Designing a Minibinder Against a Steinernema LIM Domain Protein

The target was a LIM zinc-binding domain-containing protein from Steinernema. Its site lay near the N-terminus, on short strands and their neighboring loops.

Target sequence: MSKKGRCPHCEKPIGLQQAIFANGNLWHVEHFICTLCSVAIGANEGFHRLDTKRQACDRCFEEHFAPKCYKCHKGISSNLVVALEANWHRDCLRCCKCDRTLKKHLHQDSFGKPLDHDCFWDSSSSTRLLAKLKRSTYEEKEEVFRATIYCT

Starting binder, 91 residues: NDPPLEVQIEGEDKSILAELKKELSKLNLEVKERRNKEGRIISLRIYQGENFIKVRVMPNKAFLIEADGEFSEEELEEILELVAEILEALQ

Folding the sequences together gives this model.
């Protein structure tokens, strides 16, 4: 029966002035590392639990597990916007004409590109009619990537 | 005015430190708390004579545990294992 007072990385007791309790275990501070990049996770730094013995720093989690933004192709670590059948950073979902950030009352042009309300009504009548026949959706998710990790 | 530590406590973990204090007090350990100006518990000190173990919250329900003073390896192993067992049960 292994004692919980032993660091999972080196299997030795904590004999130093500092320890981290995380993921059901005690760790030497220098041994609480990101599984993906092997860099130590500092006491004030965020991380993501992968299982009882493994964690990832915020950067590696974003690179390997977070959904990707349709605009910039980088991972989305928080405040995910789901719209136009794609994932977006909140600041990446912008009107294709005026470049303003869009919210839940967005439109599409005839090619499916995002439009804000003002630019939509400045378009031709035929463009507006075709866009009205193609409904768009908008959903904000704050915790979607964290739920994926913890629910599985 | 003495706010030396306005620590950002993520996840509203003050209830975990309060429960930890409650469990340690049941074992007749001397435990003192520190609170911020809003009345939230930000750390605990678990005394062994003049020495103590300080427990404070890290992100994602992790805890930084620091020994202050001279502990034998046996003393440190015993108290850290006890704290870890209680924290796991509270998770």
């Amino acid at each position: 029966m292994s004692k919980k007072g032993r660091c999972p990385h080196c299997e030795k007791p904590i004999g130093l002035q500092q320890a981290i309790f995380a993921n059901g275990n005690l760790w030497h501070v220098e041994h609480f590392i990101c599984t993906l990049c092997s860099v130590a996770i500092g006491a004030n730094e965020g991380f993501h639990r992968l299982d009882t013995k493994r964690q990832a720093c915020d950067r590696c989690f974003e690179e390997h597990f977070a959904p990707k933004c349709y605009k910039c192709h980088k991972g989305i670590s928080s405040n995910l916007v789901v719209a136009l059948e794609a994932n977006w950073h909140r600041d990446c979902l912008r009107c294709c004409k005026c470049d303003r950030t869009l919210k839940k009352h967005l439109h599409q042009d005839s090619f499916g590109k995002p439009l804000d309300h003002d630019c939509f009504w400045d378009s031709s009548s035929s463009t507006r009619l075709l866009a009205k026949l193609k409904r768009s959706t908008y959903e904000e998710k704050e915790e979607v990537f964290r739920a994926t990790i913890y629910c599985t | 005015n003495d706010p030396p530590l306005e620590v950002q406590i993520e996840g509203e973990d003050k209830s975990i430190l309060a429960e930890l204090k409650k469990e340690l007090s049941k074992l007749n350990l001397e435990v003192k708390e520190r609170r911020n100006k809003e009345g939230r518990i930000i750390s605990l000190r678990i005394y062994q004579g003049e020495n103590f173990i300080k427990v404070r919250v890290m992100p994602n329900k992790a805890f930084l545990i620091e020994a202050d003073g001279e502990f034998s390896e046996e003393e440190l192993e015993e108290i850290l294992e006890l704290v870890a067992e209680i924290l796991e049960a509270l998770q």

The binder's strand 4 paired with the target's strand at Ala19 and Phe21, with binder strand 3 and helix 2 on either side. Each trial mutated the baseline, the best binder so far. All structures and outcomes were computed, and none was measured in a laboratory.

1. With Ala62Gly/Leu76Pro/Glu81Asp, the binder was predicted to bind less tightly. Ala62 had rested against target Ala22 and Phe47, and Leu76 against target Gly15, while Glu81 was marginal. No reliable pose emerged. Glycine may have loosened strand 4, or proline disrupted helix 2.

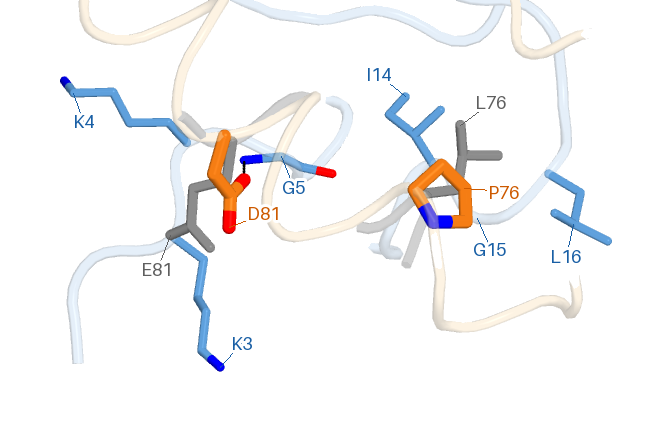
Glu81Asp and Leu76Pro near target Lys4 and Gly15, with old side chains gray, new ones orange and target residues blue. Only one of the repeated predictions is pictured each time, with dashes for its possible hydrogen bonds; the description keeps to bonds found in a majority of the models.

2. Engineered into the baseline, Phe63Trp/Leu64Trp loosened predicted binding. On strand 4, Trp63 kept the backbone pairing and packing with target Phe21, and Trp64 reached beyond target Ala43 to Gln18, Ile20 and Val29. However, binder Glu66 lost its hydrogen bond to target Gln18, perhaps because of crowding.

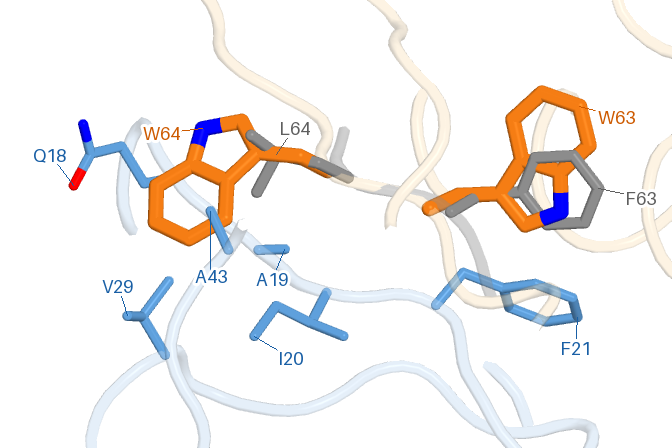
Leu64Trp and Phe63Trp with target Gln18, Ile20, Phe21 and Ala43.

3. Carrying Asn60His/Glu66Phe/Glu77Asp, the binder was impaired in modelled binding. The pose shifted, and two hydrogen bonds gave way to packing alone: from loop position 60 to the backbone of target Phe47, and from strand position 66 to target Gln18. These losses plausibly mattered more than position 77, which only grazed target Pro13 throughout.

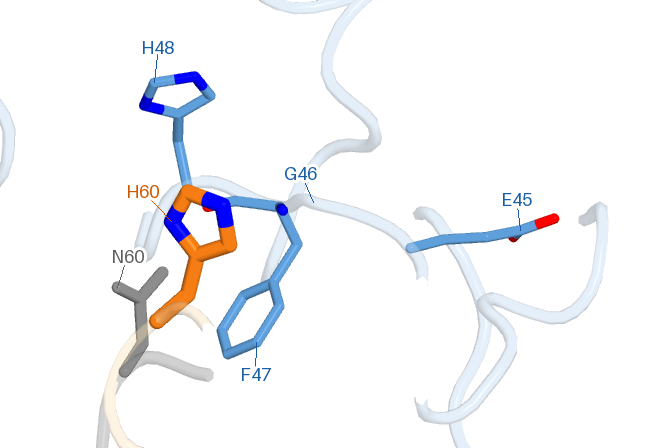
Asn60His beside target Gly46 and Phe47.

4. When edited by Ala67Thr/Gly69Leu, the binder was expected to bind less strongly. Both original residues, at the end of strand 4 and in the following loop, had hydrogen-bonded through their backbones to target Gln17. The variant could not be placed reliably; this corner may have suited the larger, branched side chains poorly.

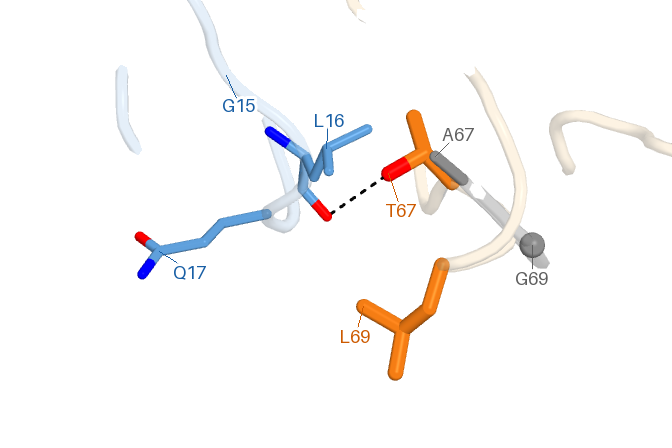
Ala67Thr and Gly69Leu near target Leu16 and Gln17.

5. With Leu64Ile/Glu77Leu/Glu81Val, the binder appeared in the prediction to bind about as tightly. Ile64 retained the contact with target Ala43. On helix 2, Leu77 gained packing against target Met1, Gly5 and Ile14, and Val81 against target Lys4. The added hydrophobic contact brought no net benefit, and the baseline stayed.

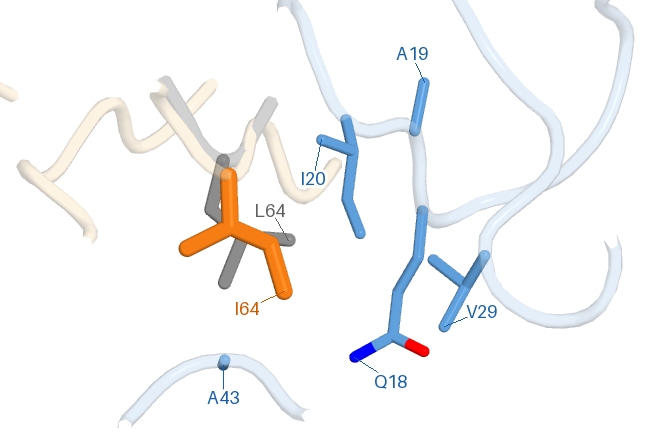
Leu64Ile near target Ile20 and Ala43.

6. Introducing Leu64Gln/Asp68Met/Leu80Ala weakened computed binding and left the pose uncertain. Leu64 had touched target Ala43 and Leu80 target Ile14, whereas Asp68 had no stable partner. Making one leucine polar and shortening the other probably removed useful hydrophobic packing.

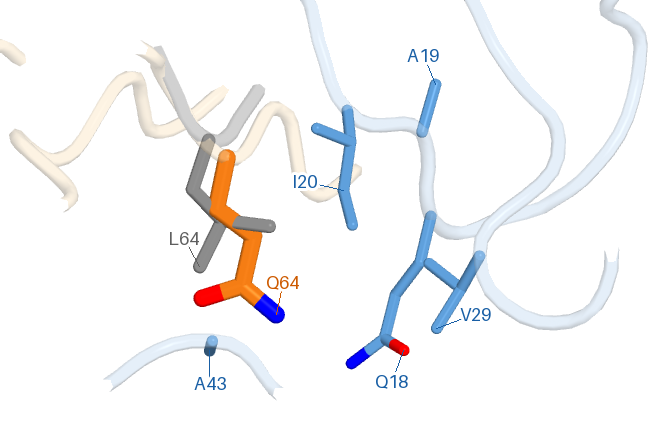
Leu64Gln near target Ile20, Val29 and Ala43.

7. Carrying Ala62Val/Leu87Phe, the binder was greatly impaired in predicted binding, with no dependable pose. Ala62 had faced target Ala22 and Phe47, and Leu87 on helix 2 had met target Phe21. Valine's branching close to the backbone or phenylalanine's rigid ring may have fitted badly.

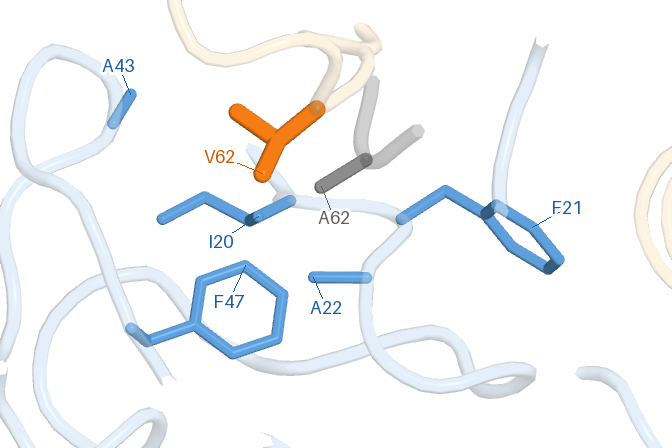
Ala62Val near target Ala22 and Phe47.

8. Once edited by Phe63Leu/Ile65Lys/Leu80Phe, the binder was expected to bind far less strongly. Phe63 and Ile65 had paired with target Phe21 and Ala19, and Leu80 had touched target Ile14. No trustworthy pose remained. Losing an aromatic contact, placing a charge in the hydrophobic center or crowding the helix could each have contributed.

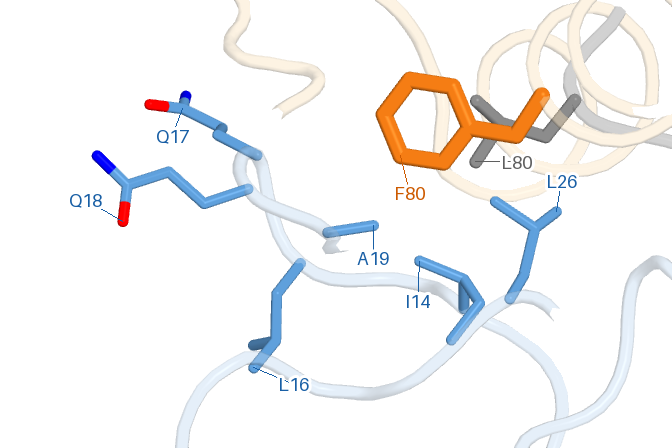
Leu80Phe near target Ile14, Ala19 and Leu26.

9. With Ile65Val/Leu76Glu, the binder was modelled as binding less tightly. Val65 preserved the pairing with target Ala19, while Glu76 lay against target Gly15 and Leu16, an unpromising setting for a carboxylate. Farther away, binder Asn60 traded its hydrogen bond to target Phe47 for bonds to target Gly42 and Ala43.

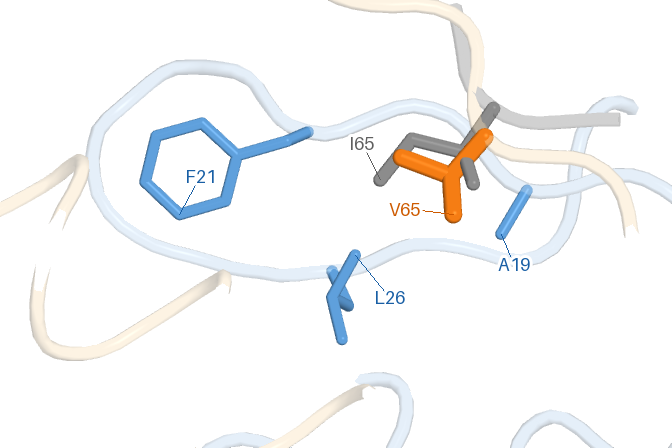
Ile65Val with target Ala19, Phe21 and Leu26.

10. Engineered into the baseline, Met58Trp/Asn60Leu/Ala84Val sharply loosened predicted binding and gave no credible pose. Met58 on strand 3 had contacted target Ile20 and Ala43, and Ala84 on helix 2 target Phe21 and Leu26. Either enlargement might have caused crowding, and leucine could not supply Asn60's side-chain hydrogen bond.

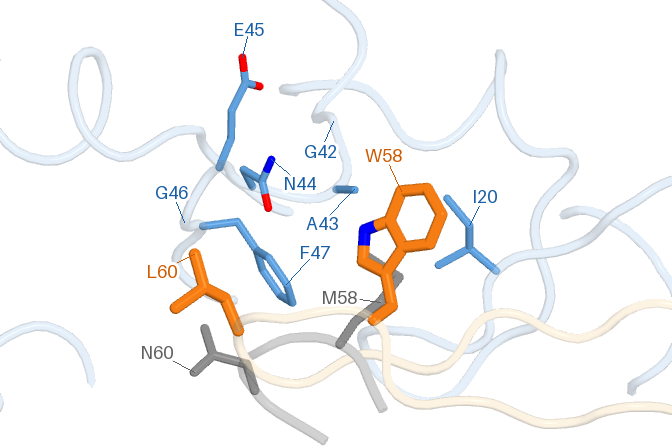
Met58Trp and Asn60Leu near target Ile20, Ala43 and Phe47.

11. Carrying Asn60Lys/Gly69Ala/Ala84Met, the binder was impaired in computed binding, and its placement was unresolved. The original residues had contacted target Phe47, Gln17 and the Phe21–Leu26 pair, respectively. A second setback involving a larger residue 84 suggested limited room there, although both trials also replaced Asn60.

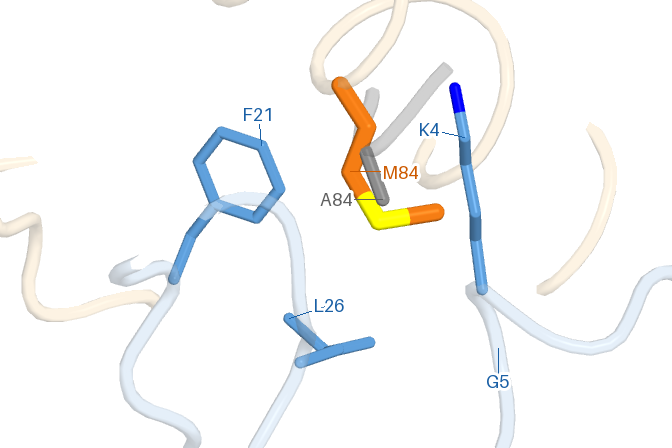
Ala84Met near target Lys4, Phe21 and Leu26.

12. When edited by Asp2Asn/Ala67Pro, the binder was predicted to bind more strongly and became the baseline. Position 2 had no lasting contact in either form. Pro67, lacking an amide hydrogen, lost the backbone bond to target Gln17 but still packed against it. The pose shifted, and binder Glu73 met target Leu16. Proline may have stiffened the strand's end favorably, though its effect was not isolated.

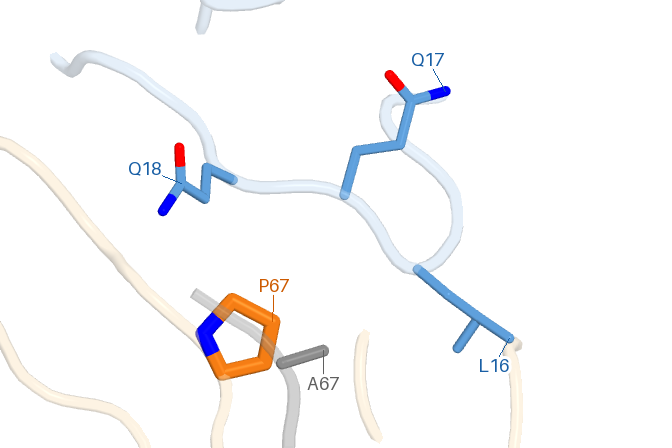
Ala67Pro with target Leu16, Gln17 and Gln18.

13. With Leu5Tyr/Ser25Glu/Phe71Met, the binder was predicted to bind far less tightly. Loop position 5 and helix position 25 had no consistent target contact, and loop position 71 merely brushed target Leu16 before and after. The pose moved, but the contacts did not explain the decline.

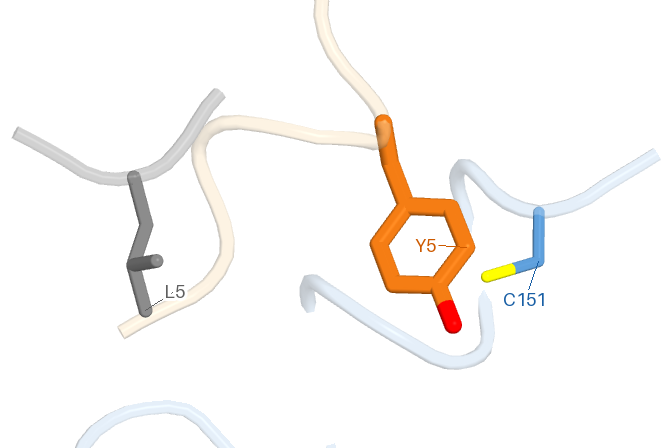
Leu5Tyr and target Cys151, with the old binder overlaid on the new pose.

14. Introducing Met58Phe/Asn60Gly roughly preserved modelled binding, so neither mutation was kept. Phe58 packed against target Ala43 and Asn44 instead of Ile20 and Ala43, and Gly60 lost hold of target Phe47. In the shifted pose, binder Lys61 hydrogen-bonded to the backbone of target Asn44, possibly compensating.

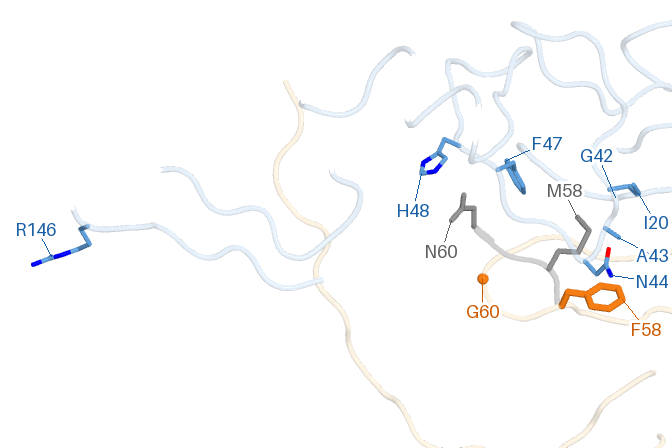
Met58Phe and Asn60Gly near target Ala43, Asn44 and Phe47.

15. Carrying Leu5Tyr/Ala62Lys/Gly69Pro, the binder was improved in predicted binding and became the baseline. Lys62 kept alanine's contacts with target Ala22 and Phe47, added target Ile20 and Ala43, and hydrogen-bonded to the backbones of target Ala43 and Glu45. Lysine suits such a site because its hydrocarbon stem can pack while its amino group reaches carbonyl oxygens. Tyr5 made no steady contact, and Pro69 only skimmed target Leu16. As the pose shifted, binder Ile65 also gained target Leu26. Lys62 offered the clearest explanation but was never tested alone.

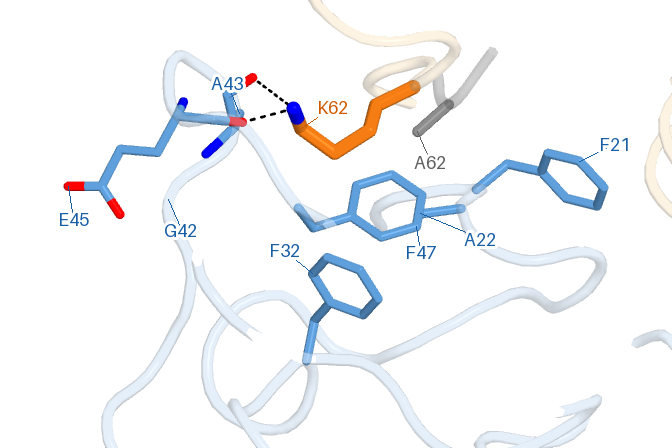
Ala62Lys with target Ala22, Ala43, Glu45 and Phe47.

16. Once edited by Ala18Pro/Ile65Val/Leu76Ala, the binder was expected to bind about as strongly, and the baseline stood. Binder position 18 stayed off the interface, and Val65 kept its contacts with target Ala19 and Leu26. Ala76 gave up most of leucine's packing on target Gly15 and Leu16, which suggested that this packing was dispensable in the shifted pose.

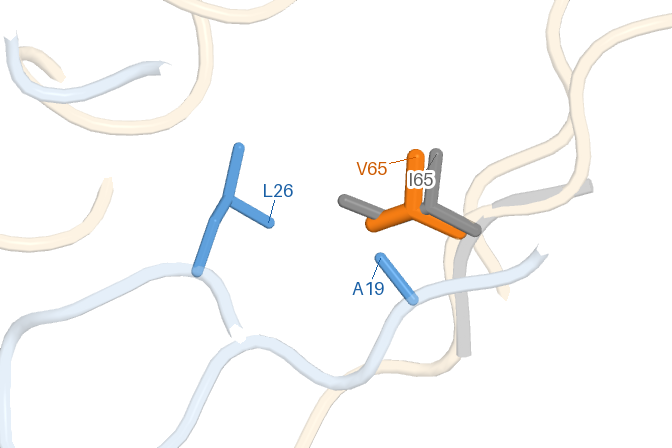
Ile65Val with target Ala19 and Leu26, the old binder overlaid on the new pose.

17. With Ile65Val/Glu85Lys, predicted binding was essentially unchanged, and neither mutation was retained. Val65 again maintained the strand pairing and packing. Position 85 on helix 2 touched target Lys4 with either charge, suggesting that electrostatics mattered little there.

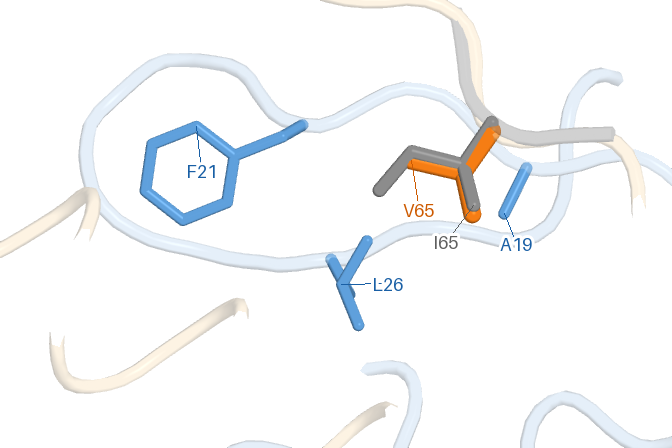
Ile65Val beside target Ala19, Phe21 and Leu26.

The best design came from trial 15 and carried Asp2Asn/Leu5Tyr/Ala62Lys/Ala67Pro/Gly69Pro. Its interface was modelled with confidence, and its predicted binding was far better than that of the starting binder.

Final sequence: NNPPYEVQIEGEDKSILAELKKELSKLNLEVKERRNKEGRIISLRIYQGENFIKVRVMPNKKFLIEPDPEFSEEELEEILELVAEILEALQ

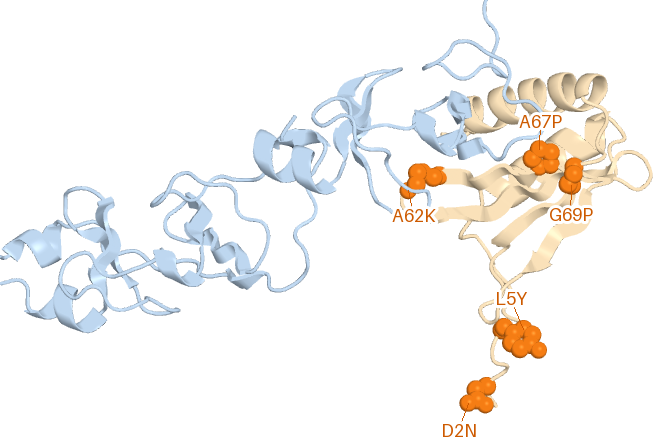
The final complex, with the target pale blue, the binder pale orange and side chains that differ from the start as orange spheres.

Overall, the predictions favored a paired strand with hydrophobic side chains at its center: binder Phe63 against target Phe21, and isoleucine or valine at 65 against target Ala19 and Leu26. Helix 2 completed this patch with aliphatic Leu80 and Leu87 and a small Ala84, while its Glu88 formed a salt bridge with target Lys4. Polar side chains served at the flanks. Binder Lys62 reached the backbone of target Ala43 and Glu45, Glu66 bonded to target Gln18, and Asn60 bonded to target Phe47, although Asn60 was replaceable in one variant. Prolines at binder positions 67 and 69 accompanied the gains near target Leu16 and Gln17.

The predictions disfavored combinations that enlarged binder residues 84 or 87, resized 80, placed glycine or valine at 62, made 64 polar or very bulky, charged 65, or put proline or glutamate at 76. Because mutations always came in groups, these remained cautions about combinations more than rules for single positions.